Our target is a protein from Lacrimispora that carries a resolvase/invertase-type recombinase catalytic domain, and our sequence may cover just one domain of it. The site spans a helix, a loop and neighbouring strands.

Here is the target: MKTDNKKSVSRNAWIYCRVASNENNSIEMQRDRLIRFANERGFNIAGISQDIGSGLDFSRKGLAETKKAVCSKNADVVLVFNVSRIGRDTLKTTAYMKELNTLGAEFLSPTDGTIDIDFLEDAISRYYIKELS

And here is the starting binder, a nanobody: QVQLVESGGGLVQVGGSLRLSCVVSGSNERMAYMGWYRQAPGKRREMVADIFNGGFTNYAGSVKGRFTISRDNAKKTSYLQMNNVKPEDTGVYYCRLIVGESYWGQGTQVTVSS

Predicted structure:
């Protein structure tokens, strides 16, 4: 697995933010933290998308915009504050991240570092196999 | 020491145009984010437009189609072109920069008169 230090220069990042409700400028605070994180890592910020809404709703416009940016190769890193910003449904969240990872994007978080999507996917698979057996 | 100096504010008639400039000094880092905010009397400071180091821009709905943000990295300058100004555009306009920290300018007054 590559580290941020090997490829951080010249990488194009897409910032994704989500809050359930925008109380006390909570989405602006999340965005500003991610902007600082991107600058710390020397990323070019290719864009930002954001949603105000439930983490259970995967039809969110911001998630679609993020996917579009990855599909079009405008970004090869997606920045989120943590995994729960993407979603609150473990299976759907992992599936979304795996899809974008297959398209060439890495997920990074200022709190969690590089998100190991294969590890999460394997853990989910072992859980479901155990539940069915 | 990072400093942001706004210029270009003043009195402008309804329907007219004005160009604001914000020059950054004291930083040799890449400017990840440059933005323009405004505050009208009795109101909260609001984002007007911003631009990221990758060129992506955002606009408040109230100014979309009338205002244009741009940046000149060589001059470390952000511009806000204000066209077809309205009385509602009156306020103090602040430049904002995000690098490792967030910085604000002192503000420049824009007054739209009939």
């Amino acid at each position: 697995m590559k580290t941020d230090n090997k490829k951080s220069v010249s990488r194009n990042a897409w910032i994704y933010c989500r809050v359930a409700s925008n109380e006390n400028n909570s989405i602006e605070m999340q965005r500003d933290r991610l902007i600082r994180f991107a600058n710390e890592r020397g990323f070019n910020i290719a864009g930002i998308s954001q949603d105000i809404g439930s983490g259970l709703d995967f039809s969110r416009k911001g998630l679609a915009e993020t996917k579009k940016a990855v599909c079009s190769k405008n970004a090869d890193v997606v920045l989120v504050f943590n995994v729960s910003r993407i979603g609150r449904d473990t299976l759907k969240t992992t599936a979304y991240m795996k899809e974008l990872n297959t398209l060439g994007a890495e997920f990074l978080s200022p709190t969690d570092g590089t998100i190991d999507i294969d590890f999460l996917e394997d853990a989910i698979s072992r859980y479901y196999i155990k539940e069915l057996s | 020491q990072v400093q942001l100096v706004e210029s270009g504010g003043g009195l402008v008639q309804v329907g007219g145009s004005l160009r604001l400039s914000c020059v950054v000094s004291g930083s040799n880092e890449r400017m990840a984010y440059m933005g323009w905010y405004r505050q009208a009397p009795g109101k909260r400071r609001e984002m007007v437009a911003d631009i990221f180091n990758g060129g992506f821009t955002n606009y408040a709905g109230s100014v979309k189609g009338r205002f244009t943000i741009s940046r000149d990295n060589a001059k470390k300058t952000s511009y806000l072109q204000m066209n077809n100004v309205k009385p509602e555009d009156t306020g103090v306009y602040y430049c904002r920069l995000i690098v490792g920290e967030s910085y604000w300018g002192q503000g420049t007054q824009v007054t739209v008169s009939s």

Numbering runs sequentially along each chain, rather than by an antibody scheme. Every structure and outcome you'll see is a computational prediction, with no experimental measurement behind it.

On the target, the helix offers Arg31, Asp32, Ile35, Arg36 and Asn39, the loop runs from Gly42 to Ala46, and the strands add Trp14, Gly47 and Ile48. Each candidate makes one change to the current lead, which begins as our starting design.

We open with N58S, in the binder's CDR2, where Asn58 only grazes the target's Ile48. In this variant, the binder's predicted hold on the target is essentially unchanged. Serine finds no lasting contact, and the binder's Tyr37 loses its hydrogen bond to the target's Arg31. Apparently neither interaction matters much, and we keep Asn58.

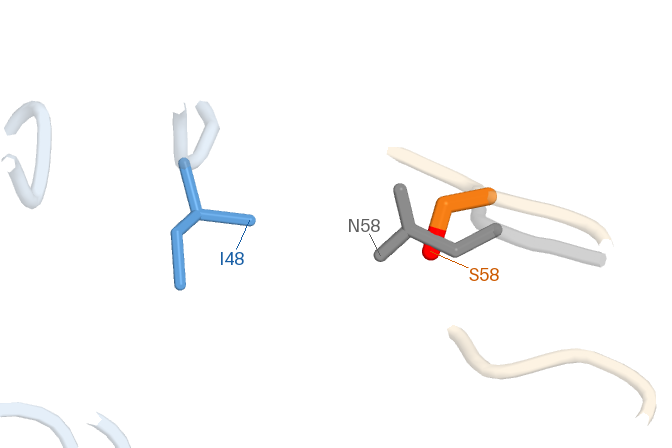
N58S beside the target's Ile48, with the old side chain gray, the new one orange and target residues blue. Throughout, dashed lines are the polar contacts of just the one model drawn; the description keeps to bonds found in a majority of the models.

Next is F52Y, also in CDR2. Phe52 rests against the target's Ile35, Ile45 and Ile48. The prediction is that F52Y makes the binder far more potent than the current lead. Tyrosine keeps those contacts, and the binder's Tyr33 now leans on the target's Arg31. The ring still suits this greasy patch, though the contacts show no clear role for the hydroxyl. This becomes the current lead.

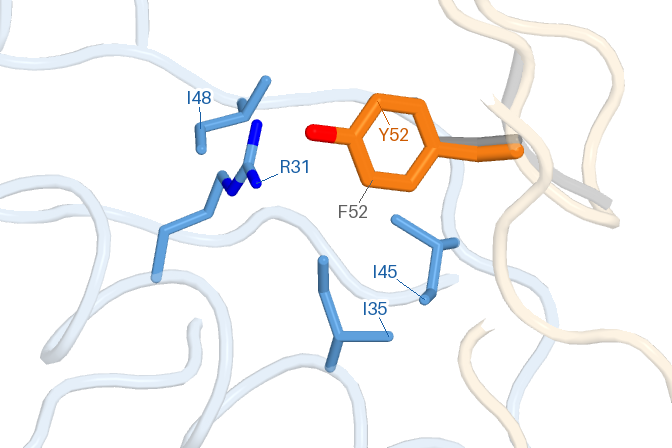
F52Y with the target's Arg31, Ile35, Ile45 and Ile48.

Now F56V. In CDR2, Phe56 lies across the target's Trp14, Ala46, Gly47 and Ile48. So here's the deal with this variant: it is predicted to bind worse. Valine reaches only Ala46 and Gly47, and the binder's Arg30 loses contact with the target's Gly42 and Phe43. Valine is probably too short to cover this surface, and Phe56 stays.

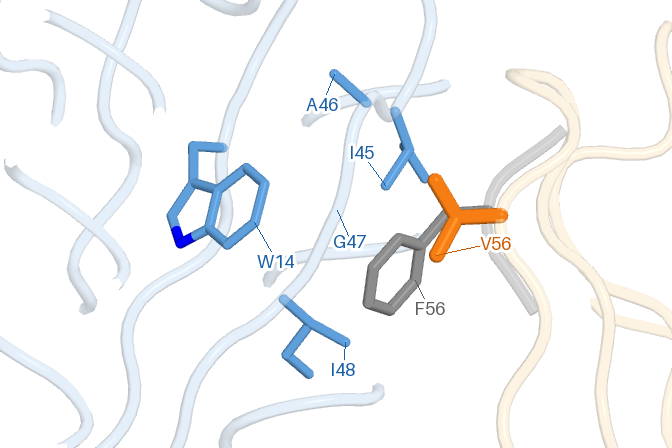
F56V with the target's Trp14, Ala46, Gly47 and Ile48.

R30Q takes us to CDR1. Arg30 hydrogen-bonds to the target's Asn39 and the backbone of Phe43, and touches Gly42. With glutamine, the modelled grip is about the same. Gln30 merely brushes Asn39 and Asn44, which suggests that arginine's bonds add little overall, perhaps because water serves those groups as well. The current lead stands.

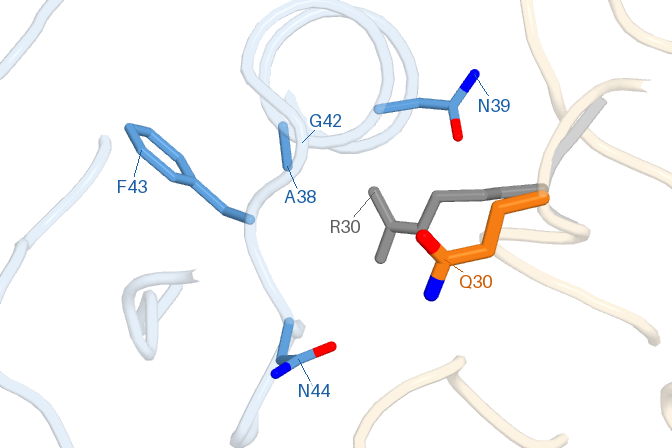
R30Q with the target's Asn39, Gly42, Phe43 and Asn44.

Consider Y52K, replacing the ring that meets the target's Ile35, Ile45 and Ile48. By the prediction, this leaves the binder far less potent. The variant cannot be placed reliably, so we have no new contacts to read. A flexible, charged side chain is plausibly a poor match for isoleucines that accept either phenylalanine or tyrosine. We keep Tyr52.

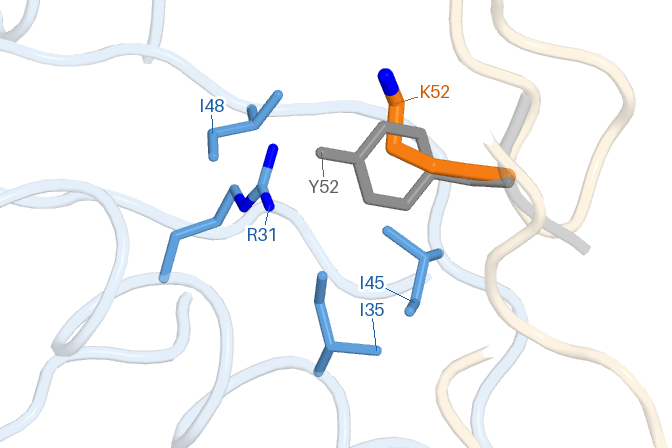
Y52K laid onto the earlier design's pose, with the target's Arg31, Ile35, Ile45 and Ile48.

With F56Q we return to the ring spanning the target's Trp14, Ala46, Gly47 and Ile48. Here's how it comes out: predicted binding is worse. Glutamine touches Gly47 and Ile48 and hydrogen-bonds to the latter's backbone, but misses Trp14 and Ala46. The binder's Arg30 and Asn53 also lose bonds to the target's Asn39 and Phe43, respectively. The new bond seems a poor trade for a broad ring, so Phe56 remains.

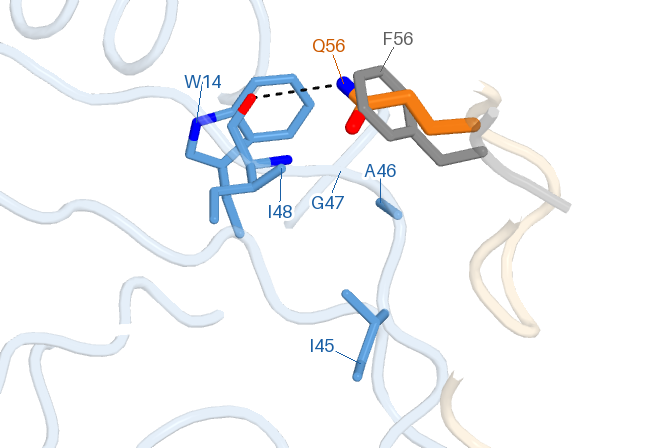
F56Q with the target's Trp14, Ala46, Gly47 and Ile48.

Then comes N53Y, in CDR2. Asn53 hydrogen-bonds to the backbone of the target's Phe43 and Ile45 while resting on Asn44. In this variant, the computed hold is far weaker. No trustworthy arrangement emerges. A small amide can both donate and accept hydrogen bonds close to a backbone, and tyrosine is probably too bulky to do that job. Asn53 is retained.

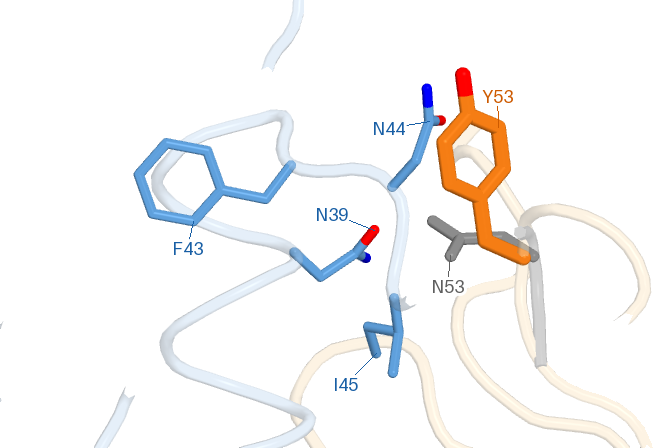
N53Y laid onto the earlier design's pose, with the target's Phe43, Asn44 and Ile45.

Back in CDR1, we have A32P, where alanine touches the target's Asn39. This change is expected to make the binder more potent than the current lead. Proline meets both Asn39 and Ile35, although the binder's Arg30 loses a backbone hydrogen bond to Asn39, and its Arg96 a salt bridge to the target's Glu28. Proline may add nonpolar contact while stiffening the loop. We carry it forward alongside Tyr52.

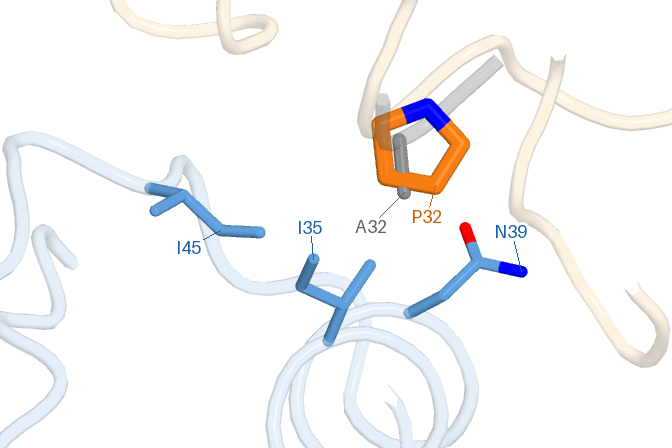
A32P with the target's Ile35, Asn39 and Ile45.

What about G54E? In CDR2, Gly54 makes a backbone-to-backbone hydrogen bond with the target's Ile45. The story here is that predicted binding is far worse. Glutamate lies against Asn44, Ile45 and Ala46, but that bond is gone. The binder's Tyr37 and Arg96 gain polar links to the target's Glu28, and its Asn53 to Asn44, without rescuing it. Glycine likely permits a backbone shape or close approach that glutamate cannot, and we keep it.

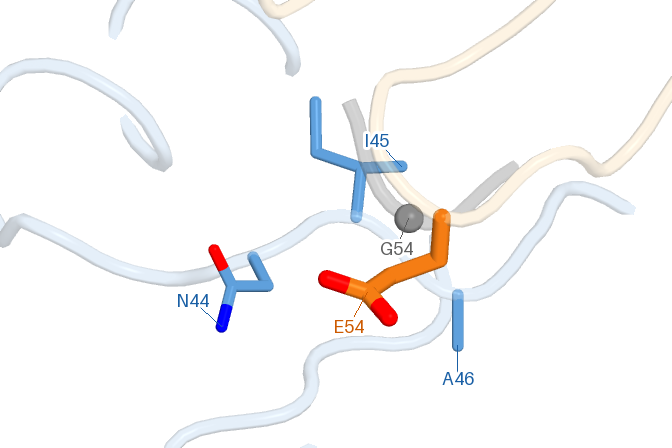
G54E with the target's Asn44, Ile45 and Ala46.

Next door is G55D, at a glycine that only skims the target's Ile45. With aspartate, the predicted hold is far weaker. The modelling gives no dependable complex, and so light a contact doesn't explain the loss. Perhaps the CDR2 turn needs glycine's flexibility, or the charge is unwelcome. Gly55 stays.

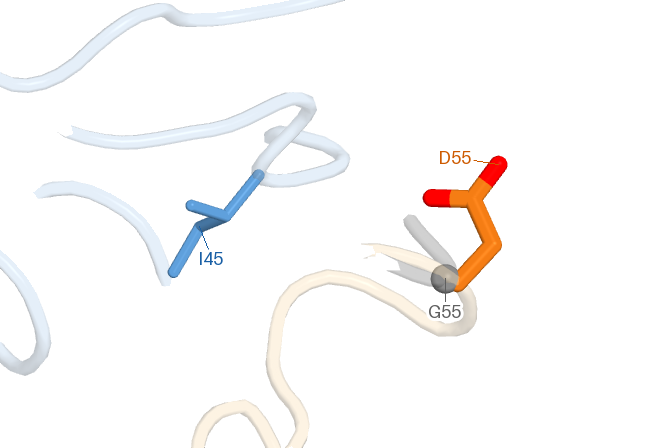
G55D laid onto the earlier design's pose, with the target's Ile45.

Now take Y33I, in CDR1, where Tyr33 sits against the target's Arg31 and Ile35. The computation says this renders the binder far less potent. Isoleucine keeps only Ile35. The binder's Asp50 also loses its salt bridge to Arg31, while its Tyr52 and Phe56 slip off the target's Ile35 and Ile48, respectively. The ring seems to brace its neighbours, so we leave it in place.

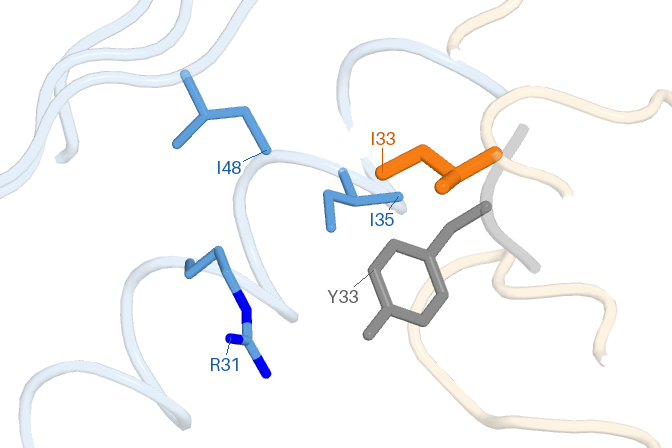
Y33I with the target's Arg31, Ile35 and Ile48.

P32Q replaces the proline touching the target's Ile35 and Asn39. Here's the deal: this variant is modelled to bind far worse. Glutamine trades Ile35 for Ile45, keeps Asn39 and hydrogen-bonds to the backbone of Phe43. Polar links appear to the target's Asn44 and Glu28, but the binder's Asn53 and Gly54 both lose their bonds to the Ile45 backbone. The longer side chain probably displaces CDR2, and we stay with proline.

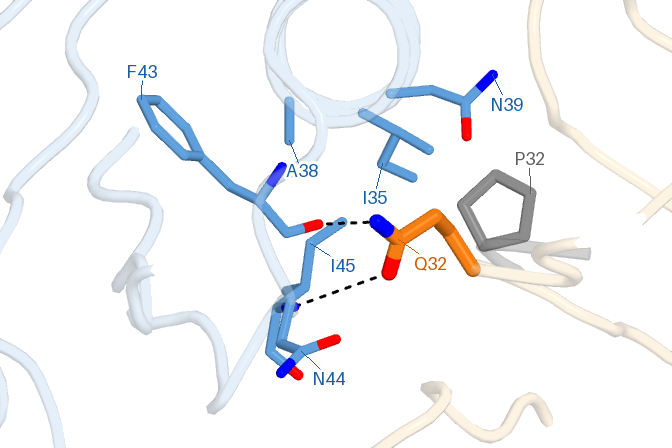
P32Q with the target's Ile35, Asn39, Phe43 and Ile45.

Over in CDR3 is V99S, where valine makes only glancing contact with the target's Arg36 and Asn39. In this variant, the predicted hold is stronger. Serine touches the same residues just as lightly, so the contacts don't explain the gain. A small polar group may simply suit this polar edge. Ser99 joins the current lead.

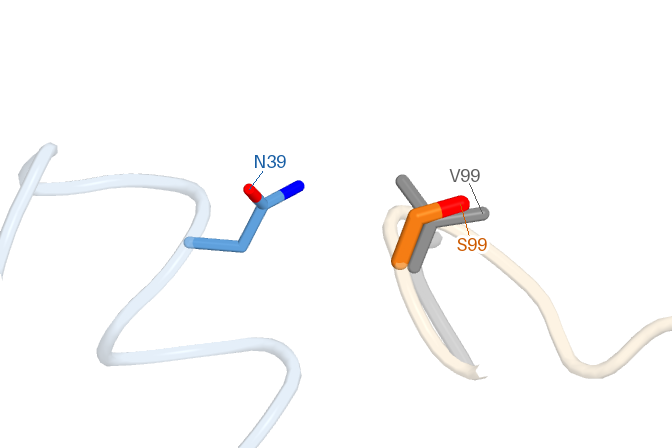
V99S beside the target's Asn39.

F56Y revisits the ring over the target's Trp14, Ala46, Gly47 and Ile48. It is expected to leave the binder about as potent as the current lead. Tyrosine preserves all those contacts. Set beside valine and glutamine, this suggests that the aromatic ring matters and the hydroxyl is neutral. We keep Phe56.

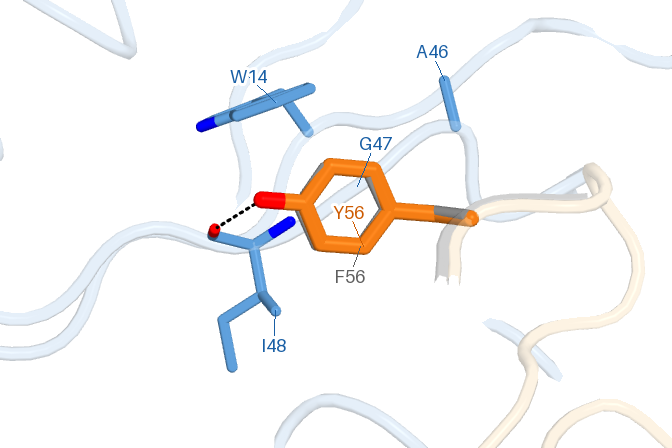
F56Y with the target's Trp14, Ala46, Gly47 and Ile48.

With Y33E, we replace the tyrosine that meets the target's Arg31 and Ile35. The upshot is far worse predicted binding, and no reliable placement of the binder. You might expect glutamate to pair with Arg31, but the binder's Asp50 already does. As with isoleucine, losing the ring is the likely problem, perhaps compounded by a charge beside Ile35. Tyr33 stays.

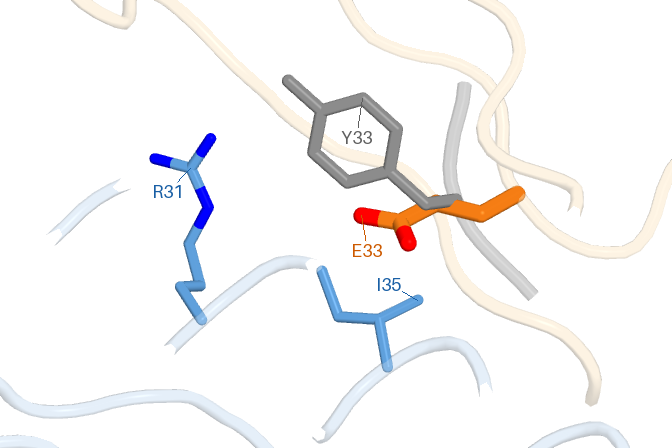
Y33E laid onto the earlier design's pose, with the target's Arg31 and Ile35.

That leaves A32P+F52Y+V99S as our best design, with a confidently modelled interface and far better predicted binding than the start.

Here is its sequence: QVQLVESGGGLVQVGGSLRLSCVVSGSNERMPYMGWYRQAPGKRREMVADIYNGGFTNYAGSVKGRFTISRDNAKKTSYLQMNNVKPEDTGVYYCRLISGESYWGQGTQVTVSS

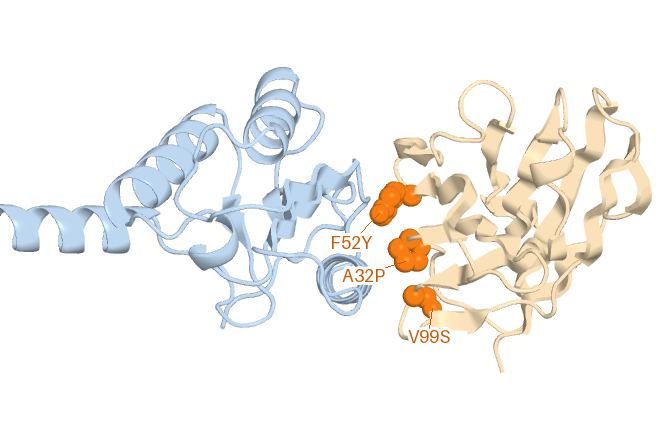
The final complex, with the target pale blue, the binder pale orange and side chains that differ from the start as orange spheres.

So what does this target want? The predictions favor aromatic rings on the binder: tyrosine at 52 against the target's Ile35, Ile45 and Ile48, tyrosine at 33 against Arg31 and Ile35, and phenylalanine or tyrosine at 56 reaching Trp14 and Ile48. They favor a compact proline at 32, and a CDR2 turn of Asn53, Gly54 and Gly55, with Asn53 and Gly54 bonding to the target's loop backbone. Serine is preferred to valine at 99, while positions 30 and 58 tolerate the changes tried.

The binder's Asp50 and Arg96 form salt bridges to the target's Arg31 and Asp32, respectively, and its Ile98 rests on the helix, though none of these positions is varied here. What the predictions disfavor is trading the rings for smaller or charged side chains, putting bulk or charge into the CDR2 turn, and gaining polar contacts at the expense of the backbone bonds to the target's Ile45.